The target was a FERM domain-containing protein from Bacillus, with this sequence: MIPMLEYKDILNQTLEVELILGSMYFTIKDEYRRYVHCVFSRNRAREFMRILSNREMAELLDQGGDLLRIRPLNDGYFGIEIESKGMDKGFAIDKQQAQELSNWFQRVHKL

The starting design was a minibinder of 80 residues: MEKTPLTPERKEELQKFVRLVVLDYLQAKGKSKPTRKELDKLRKEGRKKLDKLLKDDEINVKGDDSDVKEAFENIYKELN

Predicted structure:
Amino acid sequence: MIPMLEYKDILNQTLEVELILGSMYFTIKDEYRRYVHCVFSRNRAREFMRILSNREMAELLDQGGDLLRIRPLNDGYFGIEIESKGMDKGFAIDKQQAQELSNWFQRVHKL
Amino acid sequence: MEKTPLTPERKEELQKFVRLVVLDYLQAKGKSKPTRKELDKLRKEGRKKLDKLLKDDEINVKGDDSDVKEAFENIYKELN
């Protein structure tokens, strides 16, 4: 079983990335414990590796029509935004976290 | 009968999936606790979603209704 990635920012928000029953779950939880998530097949792990490696801006829809947006920021950061049913939440990851996330996708891809 | 029991890892994943289904419903309704009637409805709807996800991702989980019902019962006990 591949361990979940969990990051916290200075605003007490949490980004979680987890493999559940063959699907990759991205969840952003705010300081009030409200959350949004997007769900993608593990078969798309290579796509996320390419986005991170090439520092691409990307917009990805899941099967339910929820949107995940990734955009490169300065100093190796990425902004991750999830928009679901009129709610949107964003989380910024730094260069080290982006590398860890890329490694996580690589492990999912190799399953 | 030729049903294969779920591995412990797959049971844990099923439990996580069911927990998310229930918590999503509660968040949308602004509730902290589900009723058994609500869970029965979610179980039927969640089973359809689970079957679709497994088919689309080619993951062959041959769990039966008893495994799914157990997962919903566990969440009911946790929240009540």
């Amino acid at each position: 079983m591949i361990p979940m990635l969990e990051y916290k920012d200075i605003l007490n928000q949490t980004l979680e990335v987890e493999l559940i029953l063959g699907s990759m779950y991205f969840t952003i939880k705010d300081e009030y414990r409200r959350y949004v998530h997007c769900v993608f097949s593990r078969n798309r792990a290579r796509e996320f590796m390419r986005i991170l490696s090439n520092r691409e801006m990307a917009e990805l829809l899941d099967q339910g029509g929820d949107l995940l947006r990734i955009r490169p920021l300065n100093d190796g950061y990425f902004g991750i935004e999830i928009e679901s049913k009129g709610m949107d939440k964003g989380f910024a990851i730094d260069k080290q976290q982006a590398q860890e996330l890329s490694n996580w996708f690589q492990r999912v891809h190799k399953l | 009968m030729e049903k294969t029991p779920l591995t412990p890892e797959r049971k844990e994943e099923l439990q996580k999936f069911v927990r998310l289904v229930v918590l999503d419903y509660l968040q949308a309704k602004g509730k902290s606790k589900p009723t058994r009637k609500e869970l029965d409805k979610l179980r039927k709807e969640g089973r359809k979603k689970l079957d679709k996800l497994l088919k689309d991702d080619e993951i062959n989980v041959k769990g039966d209704d008893s495994d799914v019902k157990e997962a919903f019962e566990n969440i009911y006990k946790e929240l009540n």

The site lay mainly on the target's strands and the loop carrying L21 and G22. The binder's first helix ran from that loop toward target Y35 and H37, while the end of its second helix sat by target S23 and S41. Nothing here was measured: every structure and every effect on binding came from computation.

## Round 1: L14Y

The first change, L14Y in the binder's first helix, was predicted to impair binding. The leucine had only grazed target L21, and with tyrosine the binder could not be placed reliably. The larger ring may have been hard to accommodate. The starting design remained the incumbent, the best so far.

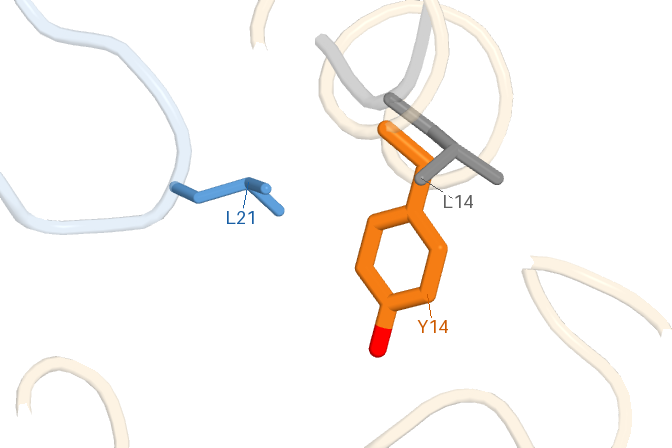
L14Y beside target L21, with the old side chain in gray, the new one in orange and the target in blue. The close-ups each come from a single predicted structure, whose polar contacts are dashed; a bond that most other predictions lack is treated as absent in the text.

## Round 2: Q27K

Q27K, farther along that helix, was inferior by the score. Glutamine had rested against target Y35 and hydrogen-bonded to its backbone, whereas the lysine variant had no dependable pose. A charged amine was probably a poor substitute for an amide, which can both donate and accept hydrogen bonds.

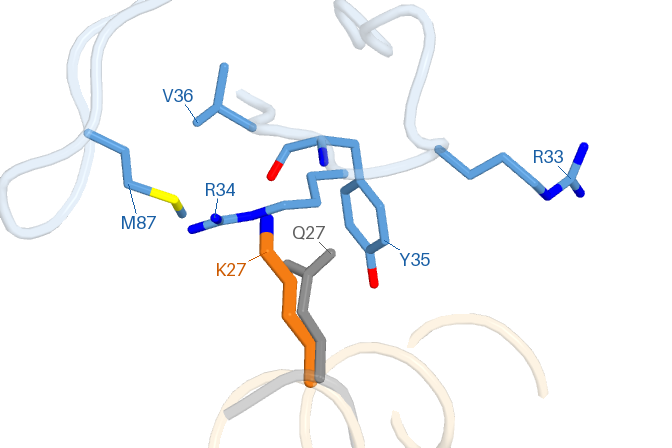
Q27K laid onto the earlier pose, near target R33, R34, Y35 and M87.

## Round 3: E9G

E9G was expected to reduce affinity. The glutamate, early in the first helix, had leaned on target M1, and without it the binder's placement became uncertain. Glycine removed the side chain and may also have loosened the helix.

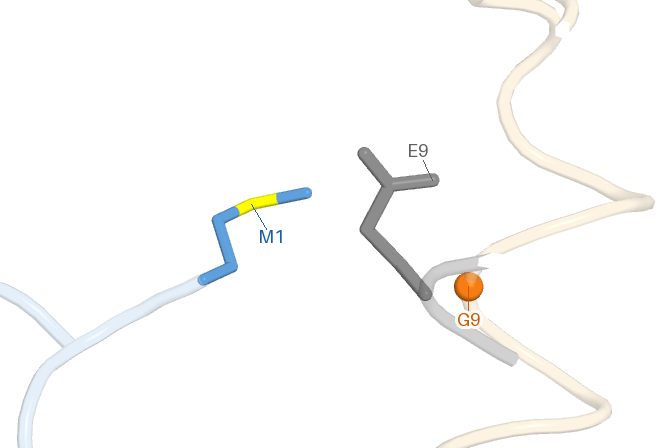
E9G next to target M1.

## Round 4: D56L

In the second helix, D56L was predicted to impair binding. Aspartate had made a hydrogen bond to target Q63, which a leucine side chain cannot do. That may have mattered, though no trustworthy pose emerged to confirm it.

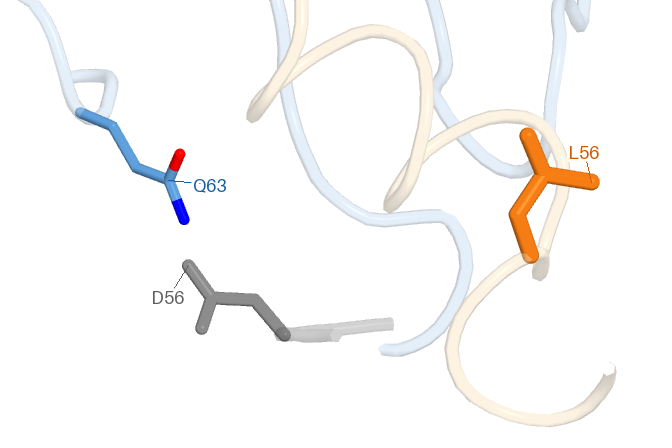
D56L superimposed on the earlier pose, with target Q63.

## Round 5: L20Y

L20Y was expected to enhance affinity greatly, and the variant became the incumbent. At this first-helix position, leucine had touched only target Y25. Tyrosine kept that contact and added target I20, Y35 and H37, while binder L23 also settled against Y35. The broad ring plausibly covered this largely aromatic patch more fully than leucine could.

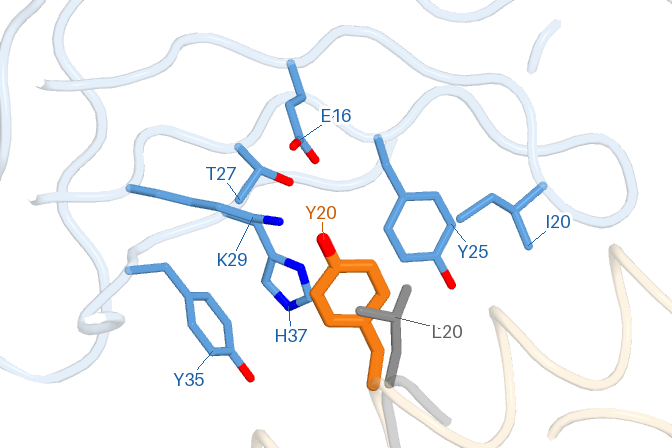
L20Y among target residues including I20, Y25, Y35 and H37.

## Round 6: D57N

D57N was predicted to improve binding and was carried forward. This second-helix aspartate had hydrogen-bonded to target S23 and S41 in the starting design, but held no stable contact in the incumbent. Asparagine made both bonds, lay against target G22 and added a hydrogen bond to the backbone of L21. The likely advantage was its amide, which supplies a donor that aspartate lacks.

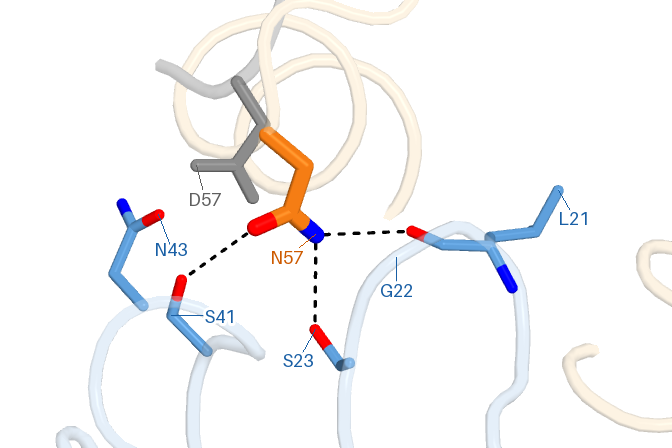
D57N with target L21, G22, S23 and S41.

## Round 7: L23V

By the score, L23V was far inferior. Leucine, in the first helix, had met target Y35 through both packing and a backbone hydrogen bond, and valine kept only the packing. Being shorter and branched close to the backbone, valine may have fitted less well or strained the helix.

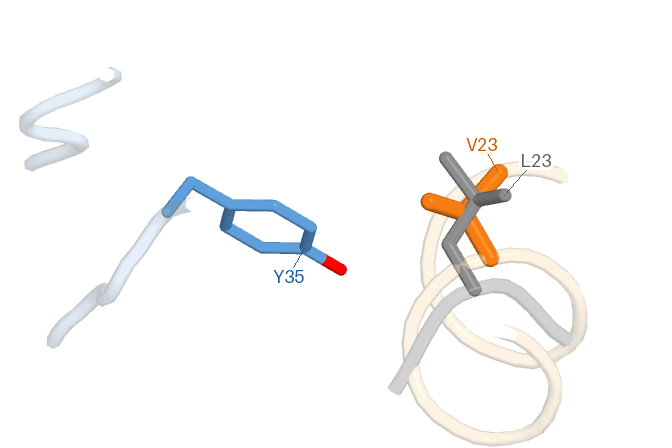
L23V beside target Y35.

## Round 8: L53T

L53T was superior by the score and joined L20Y and D57N in the incumbent. The second-helix leucine had packed against target L21, whereas the smaller, more polar threonine merely brushed L21 and S23. These contacts did not explain the gain.

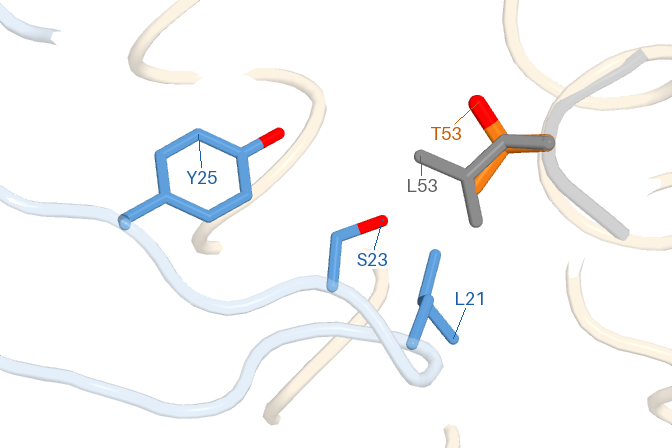
L53T near target L21, S23 and Y25.

## Round 9: R10Q

R10Q left predicted binding essentially unchanged and was not kept. Both side chains only skimmed target L21 from the first helix, suggesting that the positive charge contributed little there.

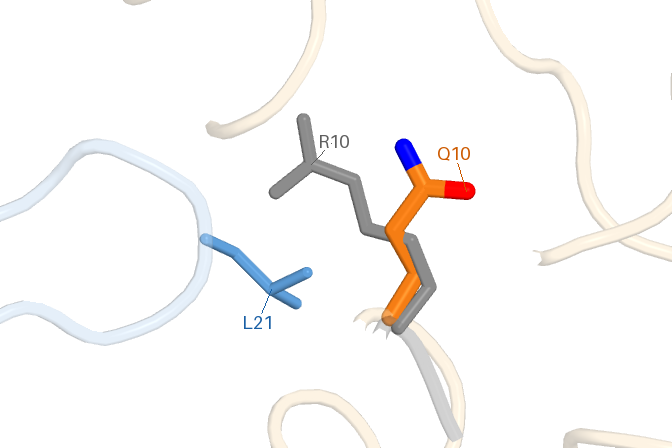
R10Q alongside target L21.

## Round 10: Q27H

Q27H was expected to reduce affinity sharply. Histidine still touched target Y35, but lost glutamine's hydrogen bond to that residue's backbone and its contact with target M87. Binder Y20 also parted from Y35. The rigid ring apparently could not put a polar atom where the flexible amide had.

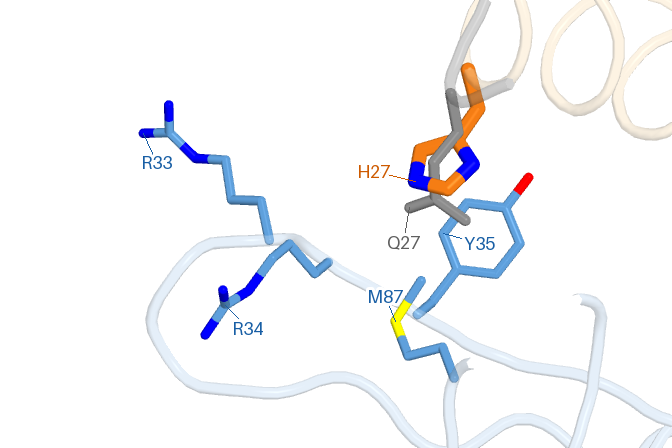
Q27H with target R33, R34, Y35 and M87.

## Round 11: N57T

With N57T, binding was predicted to be impaired. Threonine preserved the incumbent's contact with target G22 and its hydrogen bonds involving backbone atoms at target L21 and R42. However, the bonds to target S23 and S41 disappeared, leaving only packing against S41. A single hydroxyl seemed unable to serve as many partners as the amide.

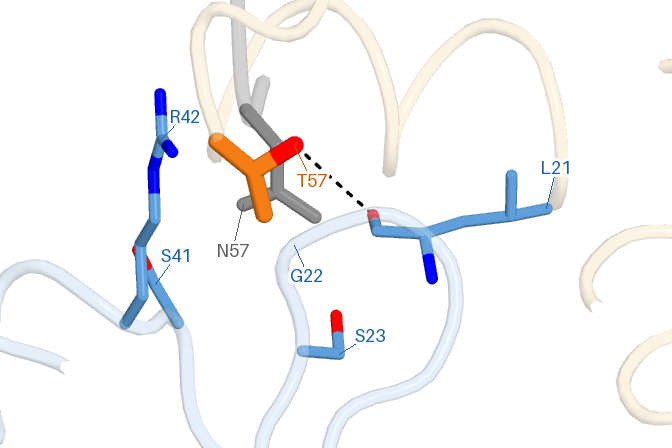
N57T amid target L21, G22, S23, S41 and R42.

## Round 12: L23K

L23K was about level by the score, so the incumbent stood. Lysine stayed against target Y35, although it lost the backbone hydrogen bond and brought its positive charge near target K29. Valine had lost the same bond, so that loss alone was unlikely to explain valine's large penalty.

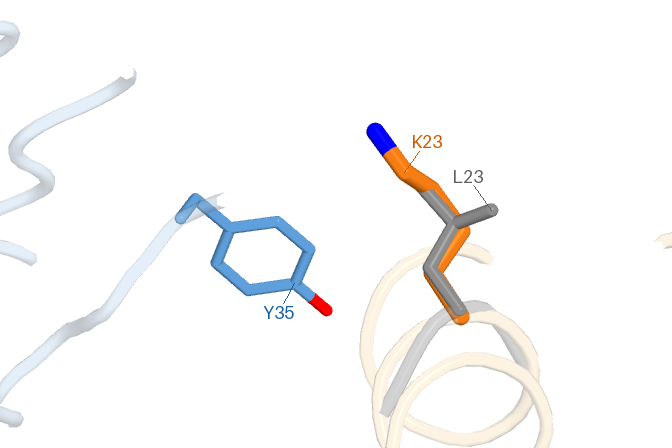
L23K next to target Y35.

## Round 13: E13A

E13A was predicted to impair binding severely. From the first helix, glutamate had packed against target L21 and hydrogen-bonded to its backbone. Alanine still touched L21 but could not form the bond, which suggested that a small nonpolar contact was not enough.

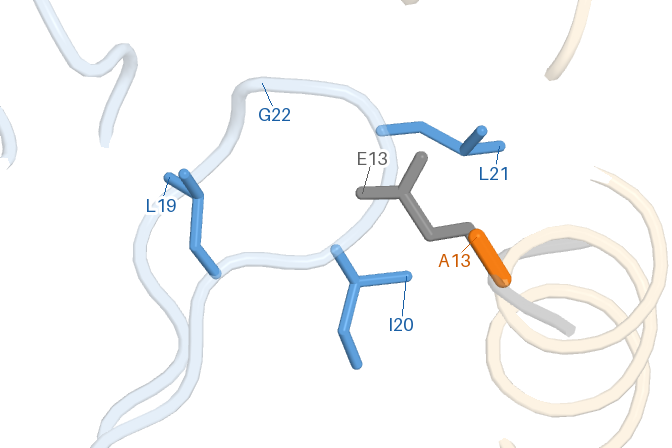
E13A facing target L19, I20, L21 and G22.

## Round 14: E13S

At the same position, E13S was far inferior by the score. Serine retained both kinds of contact with target L21, while binder N57 lost its backbone hydrogen bond to target R42. Simply bonding to L21 therefore seemed insufficient. Glutamate's length or charge may have been needed as well.

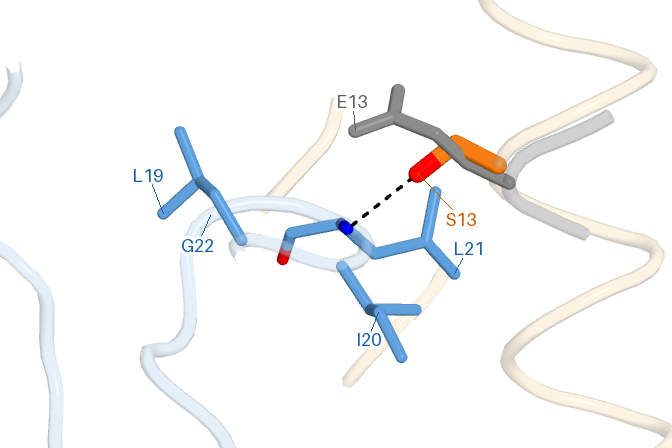
E13S by the target stretch from L19 to G22.

## Round 15: Q27F

A large reduction in affinity was expected from Q27F. Phenylalanine lay against target K85 and M87, giving up glutamine's hold on Y35. Binder D24 gained packing against target H37, but binder L23 lost its backbone hydrogen bond to Y35. As with histidine, packing by a ring appeared not to compensate for the amide's hydrogen bond.

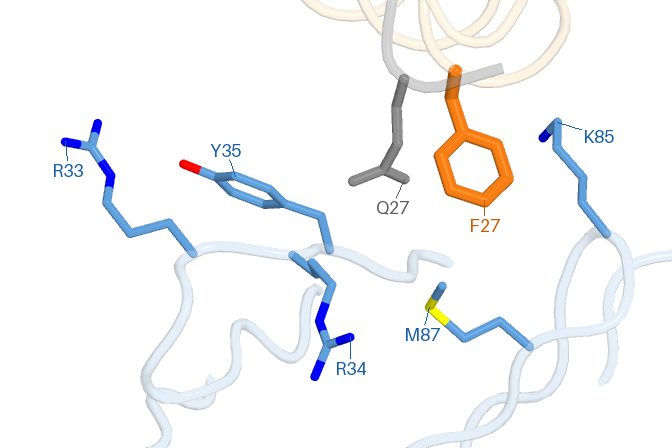
Q27F near target R33, R34, Y35, K85 and M87.

## Round 16: L23M

L23M made no appreciable difference to predicted affinity, and leucine stayed. Methionine maintained the packing against target Y35, although the backbone hydrogen bond there was lost, as was the one between binder N57 and target R42. Like leucine and lysine, methionine is longer than valine and more comfortable in a helix, which may explain why it was tolerated.

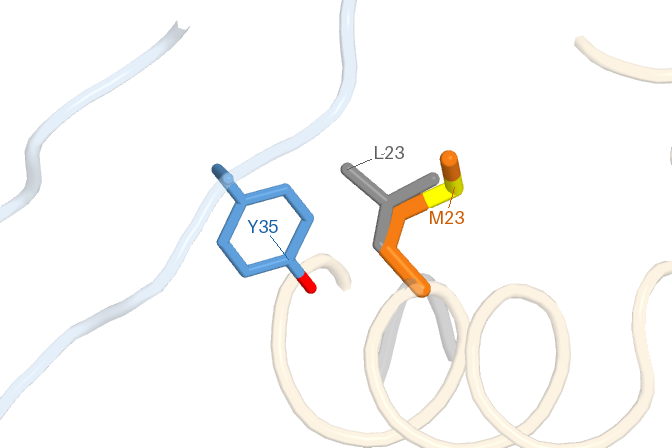
L23M alongside target Y35.

## Round 17: E13I

E13I was predicted to impair binding heavily. Isoleucine touched target L21 without the hydrogen bond, and the binder shifted. Its E12 replaced E9 against target M1, and its R19 formed a salt bridge with target E16. Binder Y20 gained a hydrogen bond to target E18 but left Y35 and H37. The new contacts apparently did not repay the ones lost.

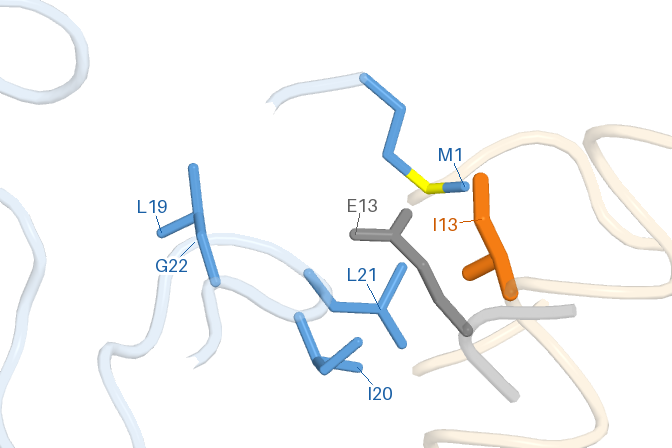
E13I with target M1 and L19 through G22.

## Round 18: N57I

N57I was far inferior to the incumbent by the score. Asparagine had engaged target L21, G22, S23, S41 and R42, while the isoleucine variant could not be positioned with confidence. A side chain incapable of hydrogen bonding was presumably ill suited to this polar spot.

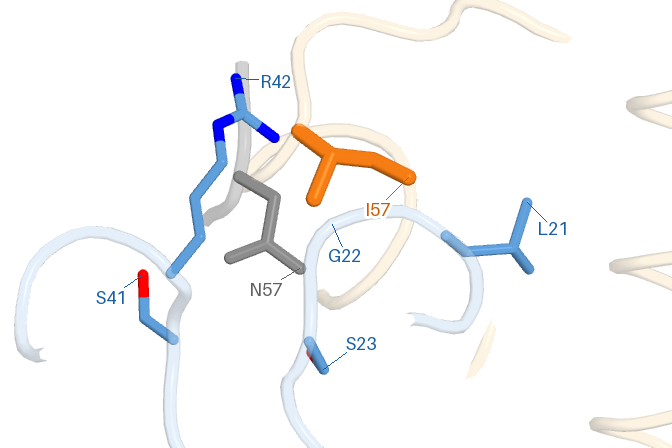
N57I overlaid on the earlier pose, with target L21, G22, S23, S41 and R42.

The best design overall carried L20Y+L53T+D57N. It was far superior to the start by the score, with a confidently predicted interface, and had this sequence: MEKTPLTPERKEELQKFVRYVVLDYLQAKGKSKPTRKELDKLRKEGRKKLDKTLKDNEINVKGDDSDVKEAFENIYKELN

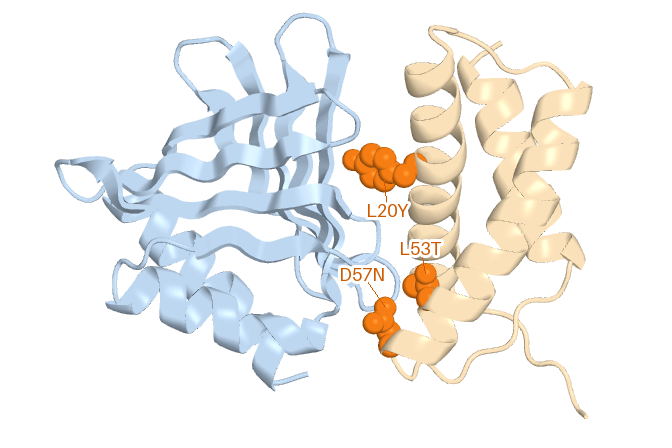
The whole final complex, with the target in pale blue, the binder in pale orange and the side chains changed from the start as orange spheres.

Taken together, the predictions favored an aromatic side chain at binder position 20, where tyrosine spanned target I20, Y25, Y35 and H37, and well-matched polar groups on either side. These were E13 at the backbone of target L21, N57 at that same loop and target S23 and S41, and Q27 at the backbone of target Y35. Binder K16 paired with target E18, F17 met target L21, and D24 hydrogen-bonded to target Y35 and H37, though none of these three was varied.

Binder position 23 accepted leucine, lysine or methionine, and position 53 favored threonine over leucine for reasons that remained unclear. The predictions argued against valine at 23, glycine at 9, tyrosine at 14 and leucine at 56. Above all, they argued against giving up the glutamate at 13 or the amides at 27 and 57, where even the polar replacements tried fell short.